Mutating an antibody Fv against an Asgard HTH crp-type domain

Target, an HTH crp-type domain-containing protein from the Asgard group (possibly one domain of it): MTMIQELLLVNITKNCFSTYSSRLIFTLISKSDFCTRNELADWTGFSSITISRYVQEFGKASLIENAPGIVYLSDFGKKVFESLGDLFQKEIEIANNINYDL

Starting Fv: VH: EVQLQESGPGLVQPSQSLSITCTVSGFSLSDYSVHWVRQSPGKGLEWLGVIEDNGDLYYNAAFISRLSISKDNSKSQVFFKMNSLQTNDTAIYFCVRITPGERGFGYWGQGTLVTVSA VL: DVLMTQTPLSLPVSLGDQASISCRSSQTFQTSNGVNLLEWYLQKPGQSPKLLIYKVSNRASGVPDRFSGSGSGTDFTLKISRVEAADLGVYYCFQVNKDTTTFGGGTKLEIK

This is the structural model for those sequences.
């Protein structure tokens, strides 16, 4: 990993993944093929405002793609999630216990 | 029970604006996006745009210059406005919502026919 | 833009026949996980469209198993194994991606 890549990941972590809520939301987007903001709210219990704020922040950082009504990780976001895997360890465990179908 | 119902003017003259109201029940507009689709004899179904739960807007590029969507969450109403209508804008206009899990358009209004005629 | 081209425009059948409807995209449209967000809808006369298939091959709730979807890349197909009178109408494919969201032009399934 180059120095430039390390600095980029540190900046992304500070700007996008500083809270439990941000890390959980990003992990849930990563673990689904695609999802809606409504599903993120149902899965987490967070308000629609909270979901929308984090989704917007992830979009500004090019971590996700927005299509009408759905969100999913961009190629860059997928690489960031894989590179920062240890950061998301607790959130991955929580996500594994969520009932995504209902 | 999830329901959507469109209310529009029926007849519109060329160059005028179209306004349609979609009234929803059984869900909150702060939780779900509402999409707009029209159906015409010449082009079949066309996706026009969406207002997201958070108020974000996406429009079909072919309509972006004359289409405006807004909503009032407290009234459970979504407002569709399209300017500069021409005769080829004659269509049935639908508001639609996704089905959770499937994420396809599972809930459609009955549609409102808009005829653009001199 | 991703254009969706359906063939045929009209498909006359006898009841009990197998029917096959094609939808072709002008370019690939996949999520980062390689998923095509492709759907099929049936609109019967005087009714709103009804979702039949989502995510290429998954039947929506209440849709009979004589409907099947398949495809990859730019080529997608809806098959109806034994056409019934309730299946007559216009079929549309539909795609969602980050840049565009597009219906196909429609295929009318009608009696010979």
């Amino acid at each position: 990993m180059t120095m430039i890549q390390e600095l980029l990941l540190v900046n992304i972590t500070k700007n996008c993944f500083s809270t439990y809520s941000s890390r959980l939301i990003f992990t849930l987007i990563s673990k689904s093929d695609f999802c809606t903001r409504n599903e993120l709210a149902d899965w987490t219990g967070f308000s629609s405002i909270t979901i929308s704020r984090y989704v917007q922040e992830f979009g500004k950082a090019s971590l996700i793609e927005n299509a009408p009504g759905i969100v999913y990780l961009s190629d860059f976001g997928k690489k960031v999630f894989e590179s920062l895997g240890d950061l998301f360890q607790k959130e991955i465990e929580i996500a594994n216990n969520i009932n995504y179908d209902l | 029970e999830v329901q959507l119902q469109e209310s529009g003017p029926g007849l519109v003259q060329p160059s005028q604006s179209l306004s349609i109201t979609c009234t929803v029940s059984g869900f909150s507009l702060s939780d779900y996006s509402v999409h707009w689709v029209r159906q015409s004899p010449g082009k079949g179904l066309e996706w026009l745009g969406v207002i997201e739960d958070n108020g974000d807007l996406y429009y079909n590029a072919a309509f972006i210059s004359r289409l405006s969507i807004s909503k009032d969450n407290s009234k459970s109403q979504v407002f569709f406005k399209m300017n500069s209508l021409q005769t080829n804008d004659t269509a049935i206009y639908f508001c639609v919502r996704i089905t959770p899990g499937e994420r396809g358009f599972g809930y459609w209004g009955q549609g409102t026919l808009v005829t653009v005629s001199a | 833009d991703v254009l969706m081209t359906q063939t045929p425009l009209s498909l006359p059948v006898s009841l009990g026949d197998q029917a096959s409807i094609s939808c072709r995209s002008s370019q690939t449209f996949q999520t980062s996980n390689g998923v095509n967000l492709l759907e099929w809808y049936l609109q019967k006369p005087g009714q709103s469209p009804k979702l039949l298939i989502y995510k290429v091959s998954n039947r929506a709730s209440g849709v009979p198993d004589r409907f099947s979807g398949s495809g990859s890349g730019t080529d997608f197909t809806l098959k109806i194994s034994r056409v019934e009178a309730a299946d007559l109408g216009v079929y549309y494919c539909f795609q969602v991606n980050k840049d565009t969201t597009t219906f196909g032009g429609g295929t009318k399934l009608e009696i010979k």

The site spanned the target's helical Arg37, Asn38 and Glu39, a loop bearing Asp33 and Phe34, and the Pro68 loop with its flanking strands, from Glu65 to Leu73. Every structure and binding effect here was a computational prediction, not a measurement. Binder residues are marked VH or VL and numbered sequentially along each chain; unmarked residues belong to the target. Each round was compared with the baseline, the best design up to that point.

Round 1 introduced VL T31Y in CDR-L1, where the threonine rested against Tyr72. The model expected binding to fall. The variant had no reliable pose, so the cause was unclear, though a tyrosine ring may have been too bulky here.

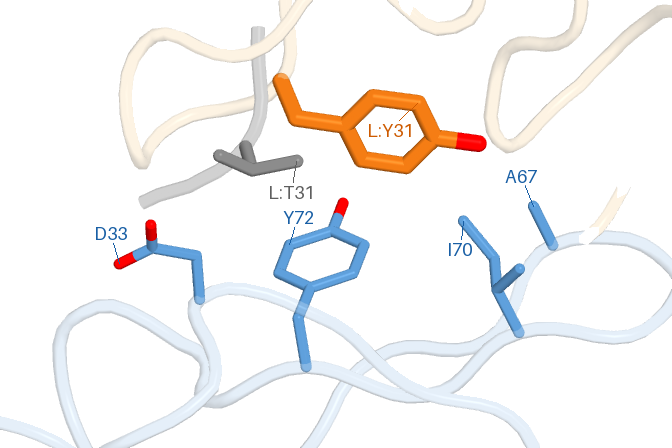
VL T31Y near target Asp33, Ala67, Ile70 and Tyr72, with the old side chain gray, the new one orange and target residues blue. Each close-up shows one of several predicted models, with close polar atoms joined by dashes; some don't hold up in repeat predictions, and the text doesn't count them.

Round 2 made VH Y58M in CDR-H2, replacing a tyrosine that only grazed Asn66. Predicted binding improved greatly, and this became the baseline. Methionine lay against Asn66, Ala67 and Pro68, although the VH Ser30 backbone lost its hydrogen bond to Ser48. A flexible nonpolar chain probably followed the loop's contour better than a rigid ring.

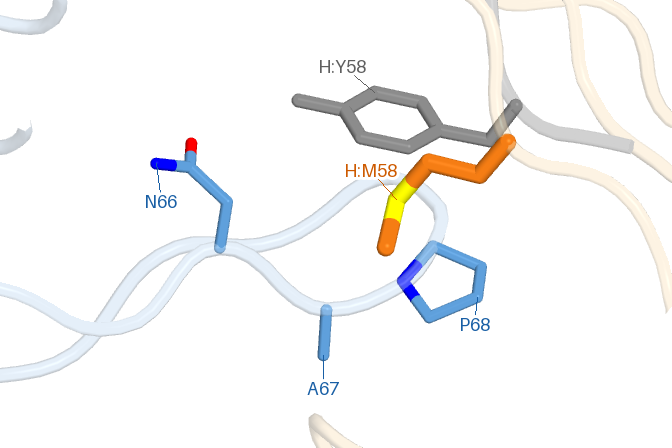
VH Y58M beside target Asn66, Ala67 and Pro68.

Round 3 tested VL K98M in CDR-L3, whose lysine packed against Glu65. In computed binding, this was a large step backward, with no dependable pose. Methionine has similar reach but no charge, so a positive group near the acidic Glu65 may have mattered, even without a modelled salt bridge.

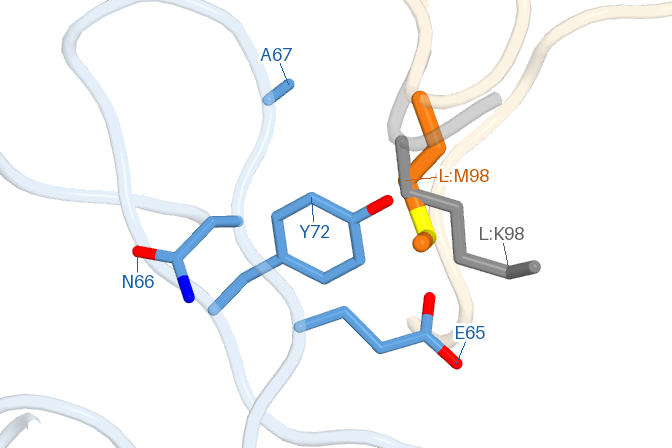
VL K98M with target Glu65, Asn66, Ala67 and Tyr72.

Round 4 placed VH H35W in CDR-H1, where histidine touched Pro68. The variant was predicted to lose much affinity. Tryptophan still met Pro68, but hydrogen bonds from VH Tyr32 to Asn38 and from VL Asn33 to Lys78 disappeared. Losses on both chains suggested that the larger ring had shifted the whole fit.

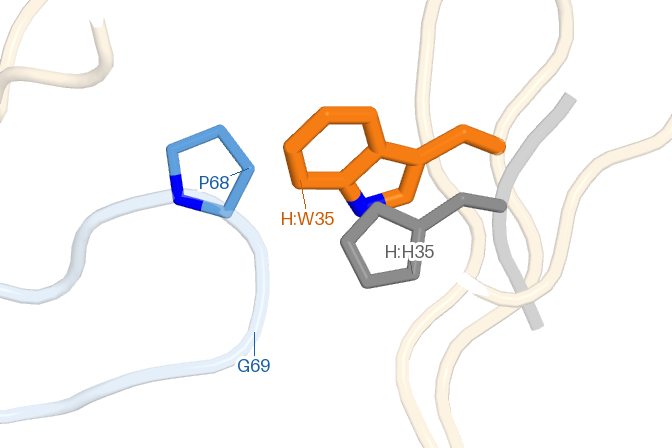
VH H35W beside target Pro68 and Gly69.

Round 5 returned to the threonine against Tyr72 with VL T31I. Binding rose, per the model, and the mutation joined VH Y58M in the baseline. Isoleucine kept the Tyr72 contact, and VL Val96 reached Pro68. VL Asn33 lost its bond to Lys78, VL Val35 left Phe34, and VL Leu37 left Ile70. A branched hydrocarbon likely suited the aromatic neighbour better than a hydroxyl did.

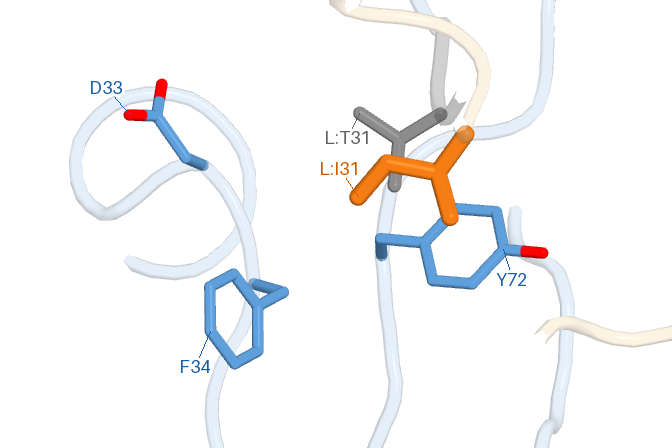
VL T31I with target Asp33, Phe34 and Tyr72.

Round 6 combined VH S30N in CDR-H1 with VL K98L. The serine skimmed Ser48, while the lysine lay against Glu65 and hydrogen-bonded to Tyr72 through its backbone. The pair greatly loosened the predicted grip on the target. Asparagine remained marginal, and leucine kept the Glu65 contact without the Tyr72 bond. The result fitted the earlier cost of removing this lysine, but the two effects could not be separated.

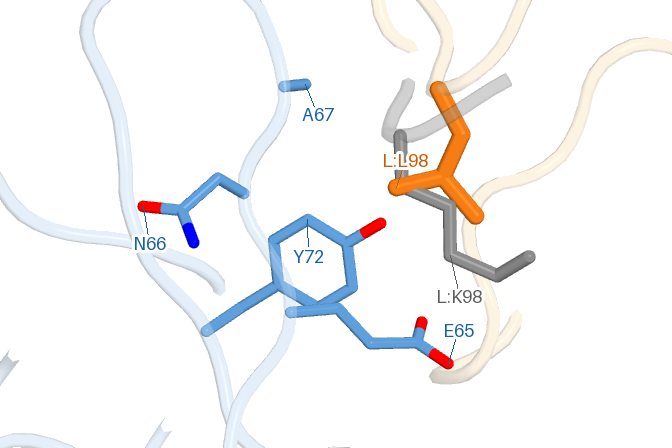
VL K98L near target Glu65, Asn66, Ala67 and Tyr72.

Round 7 made VL L37D in CDR-L1, where leucine leaned on Phe34. Binding was expected to fall. Aspartate still touched Phe34, while VL Val35 regained Phe34 and VL Val96 regained Ile70. Placing a charge against a nonpolar ring probably cost more than those contacts returned.

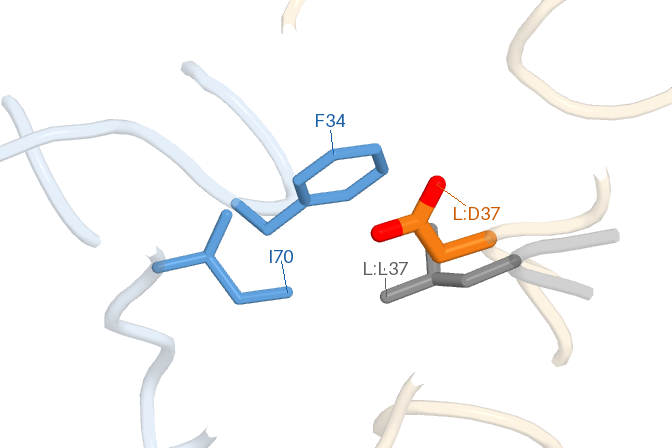
VL L37D beside target Phe34 and Ile70.

Round 8 gave that same leucine on Phe34 a positive charge, with VL L37R. Modelled binding weakened. Arginine touched Phe34 and Ile70 and hydrogen-bonded to the Pro68 backbone. VH Arg103 gained Cys35 and VL Val35 regained Phe34, but VL Val96 left Pro68. With both charges disfavored despite added contacts, this spot appeared to prefer a nonpolar side chain.

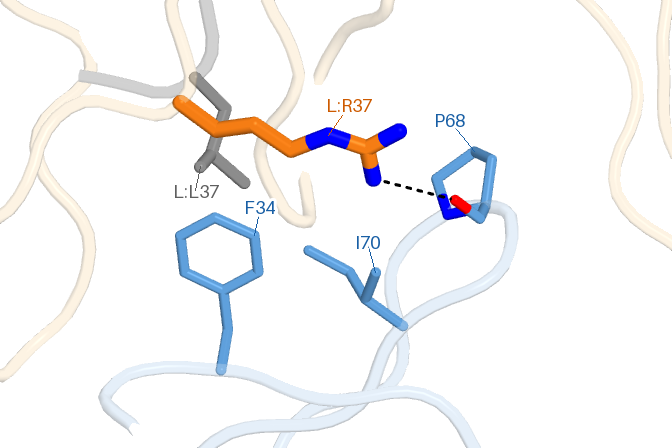
VL L37R with target Phe34, Pro68 and Ile70.

Round 9 paired VL I31P with VL L37D, at residues that contacted Tyr72 and Phe34 respectively. The prediction was a large step backward. Aspartate stayed on Phe34, but proline made no lasting contact, and VL Ser32 lost its hydrogen bond to the Leu73 backbone. VL Val35 moved from Asp33 to Phe34 and Tyr72. Since VL L37D alone had cost less, proline probably added harm by reshaping CDR-L1.

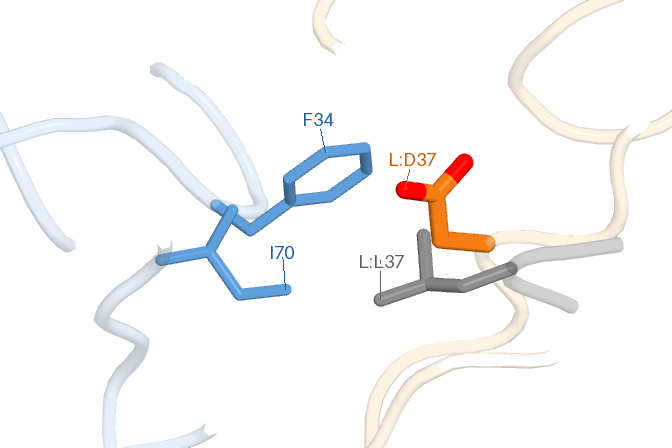
VL L37D near target Phe34 and Ile70.

Round 10 tested VH S33L in CDR-H1, where serine just brushed Gly69. Predicted affinity fell sharply. Leucine made no better contact, and VH Glu52 lost its hydrogen bond to the Gly69 backbone. VH Met58 also left Asn66, and VL Val96 left Pro68. The added bulk seemed to push the target loop out of place.

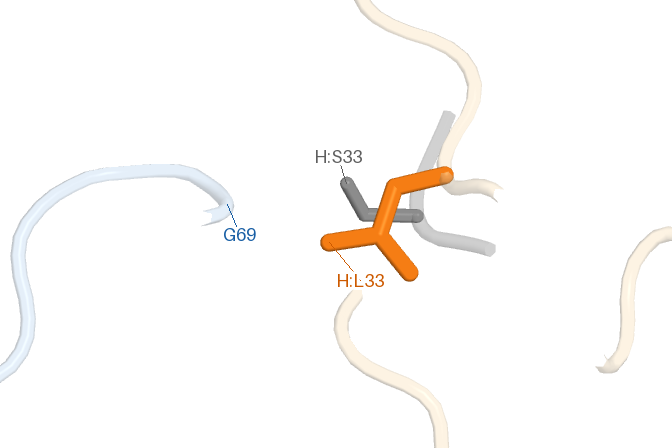
VH S33L beside target Gly69.

Round 11 replaced the isoleucine against Tyr72 through VL I31R. Binding dropped steeply, per the model, and no trustworthy pose emerged. A long, charged chain may have fitted poorly where a compact nonpolar one had sat.

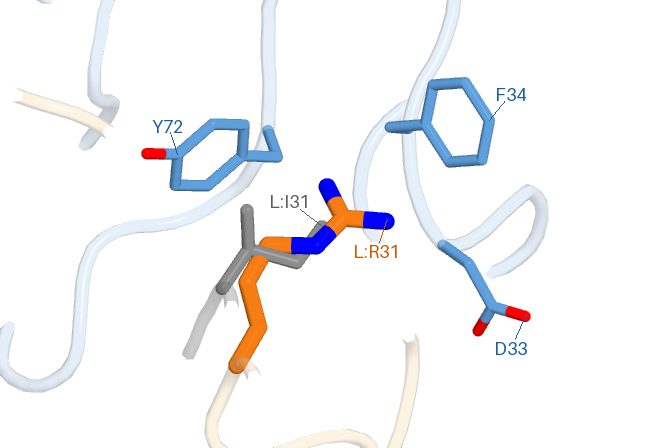
VL I31R laid onto the earlier design's pose, with target Asp33, Phe34 and Tyr72.

Round 12 combined VH Y32F in CDR-H1 with VL N33A in CDR-L1. The tyrosine packed against and hydrogen-bonded to Asn38, and the asparagine bonded to the Asp33 backbone. Together they tightened the predicted grip, and both entered the baseline. Phenylalanine stayed on Asn38 and alanine rested on Asp33, which VL Val35 left. VH Arg103 gained Cys35 and a hydrogen bond to the Tyr100 backbone. The two lost hydrogen bonds thus looked dispensable, though neither mutation could be credited alone.

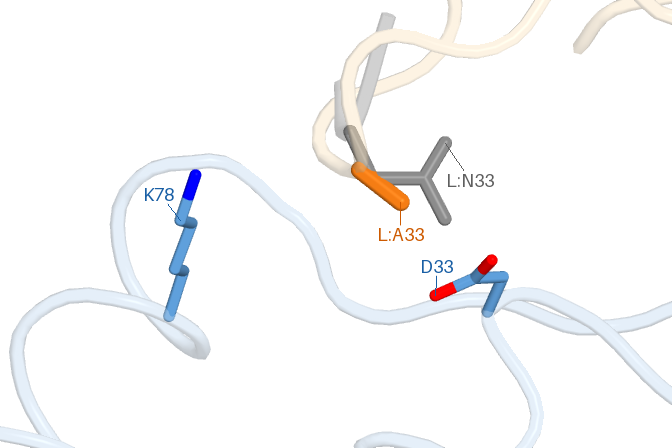
VL N33A with target Asp33 and Lys78.

Round 13 made VL I31V, shortening an isoleucine that by then touched both Phe34 and Tyr72. The model expected binding to fall. Valine kept Tyr72 and gained a backbone hydrogen bond to Lys78, but missed Phe34. VL Val35 regained Asp33 and VL Leu37 regained Ile70, while VL Ser32 lost Leu73, VH Pro100 lost Glu39 and VH Arg103 lost Cys35. Isoleucine's extra carbon probably helped it span the two rings.

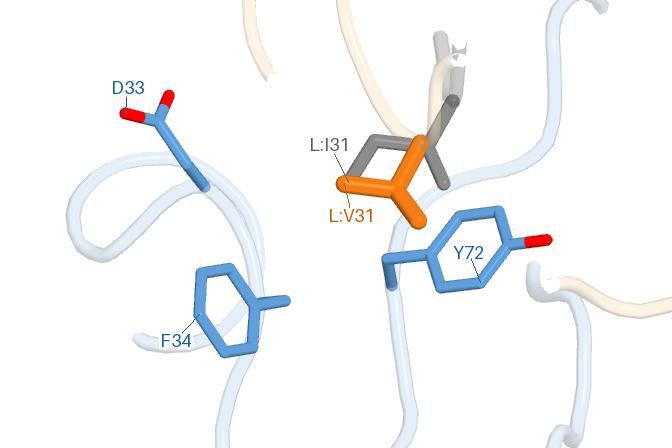
VL I31V near target Asp33, Phe34 and Tyr72.

Round 14 tested VH F32L, at the ring lying against Asn38. Computed binding weakened. Leucine still touched Asn38, but the salt bridge from VH Glu52 to Arg37 was lost, as were the VH Pro100 contact with Glu39 and the VH Arg103 bond to Tyr100. A flat ring may have braced the neighbouring loops better.

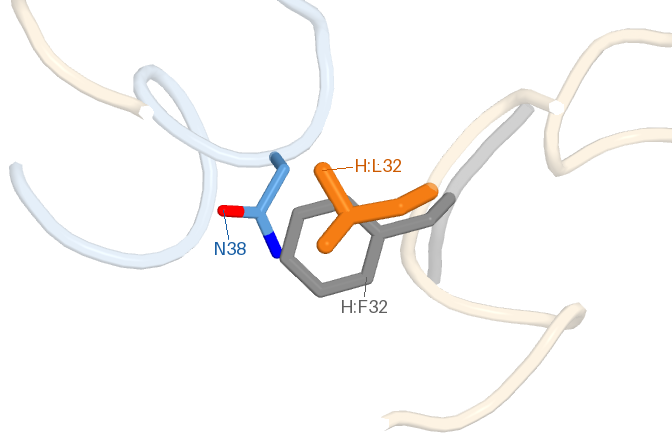
VH F32L beside target Asn38.

Round 15 joined VH S33I, at the serine skimming Gly69, with VL I31P, at the isoleucine on Phe34 and Tyr72. This was a large step backward in predicted binding, and the pose was too uncertain to read. Crowding near Gly69 and a distorted CDR-L1 were both plausible from earlier rounds, but neither was isolated.

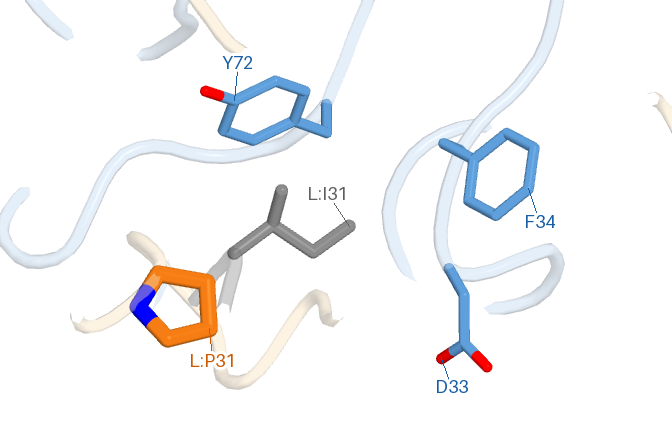
VL I31P with target Asp33, Phe34 and Tyr72.

Round 16 combined VH M58L with VL T101V in CDR-L3. The methionine covered Asn66, Ala67 and Pro68, and the threonine touched Pro68. The variant was predicted to lose much affinity. Both new residues met Pro68, but leucine missed Asn66 and Ala67, and VL Val96 left Pro68. Leucine's shorter reach was a possible cause, as was the loss of the threonine hydroxyl.

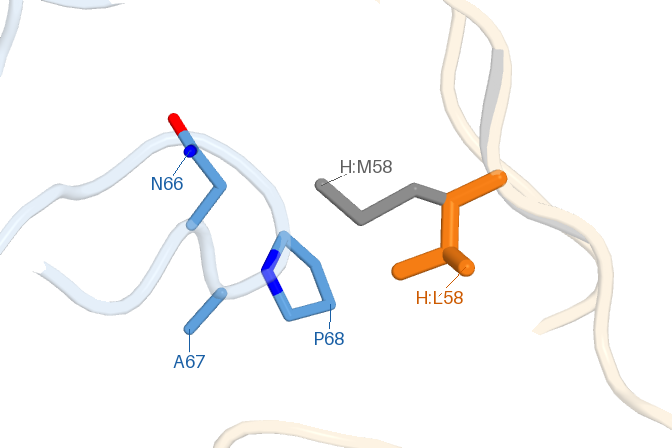
VH M58L beside target Asn66, Ala67 and Pro68.

The best design came from round 12 and carried VH Y32F, VH Y58M, VL T31I and VL N33A. It was predicted to bind far better than the start, with a confidently modelled interface.

Final Fv: VH: EVQLQESGPGLVQPSQSLSITCTVSGFSLSDFSVHWVRQSPGKGLEWLGVIEDNGDLMYNAAFISRLSISKDNSKSQVFFKMNSLQTNDTAIYFCVRITPGERGFGYWGQGTLVTVSA VL: DVLMTQTPLSLPVSLGDQASISCRSSQTFQISAGVNLLEWYLQKPGQSPKLLIYKVSNRASGVPDRFSGSGSGTDFTLKISRVEAADLGVYYCFQVNKDTTTFGGGTKLEIK

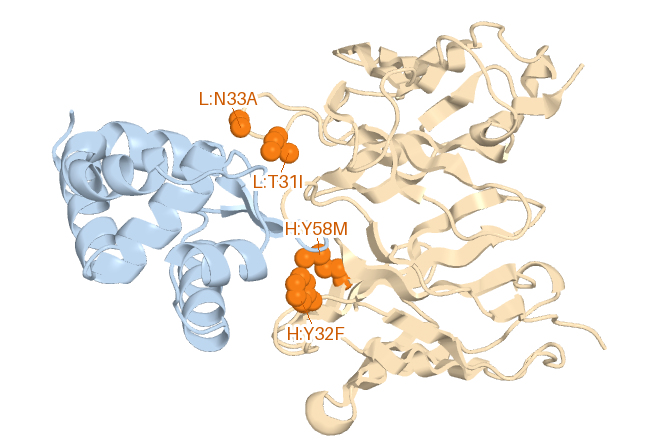
The final complex, with the target pale blue, the binder pale orange and side chains differing from the start as orange spheres.

Overall, the predictions favored close, largely nonpolar packing on two target patches. The Pro68 loop was held by VH His35, Trp47, Val50 and Met58 and by VL Val96 and Thr101, with the long, flexible methionine giving the largest gain. Phe34 and Tyr72 were best served by isoleucine at VL 31, backed by VL Leu37 on Phe34. An aromatic ring at VH 32 suited Asn38, and its hydroxyl could be dropped in combination with alanine at VL 33.

The favored charges were VL Lys98 near Glu65 and the salt bridges from VH Glu52 to Arg37 and VH Arg103 to Glu39, although neither bridge was tested by mutation. The predictions argued against extra bulk at VH 33 or VH 35, either charge at VL 37, removing the lysine at VL 98, and a shorter, aromatic, charged or proline residue at VL 31.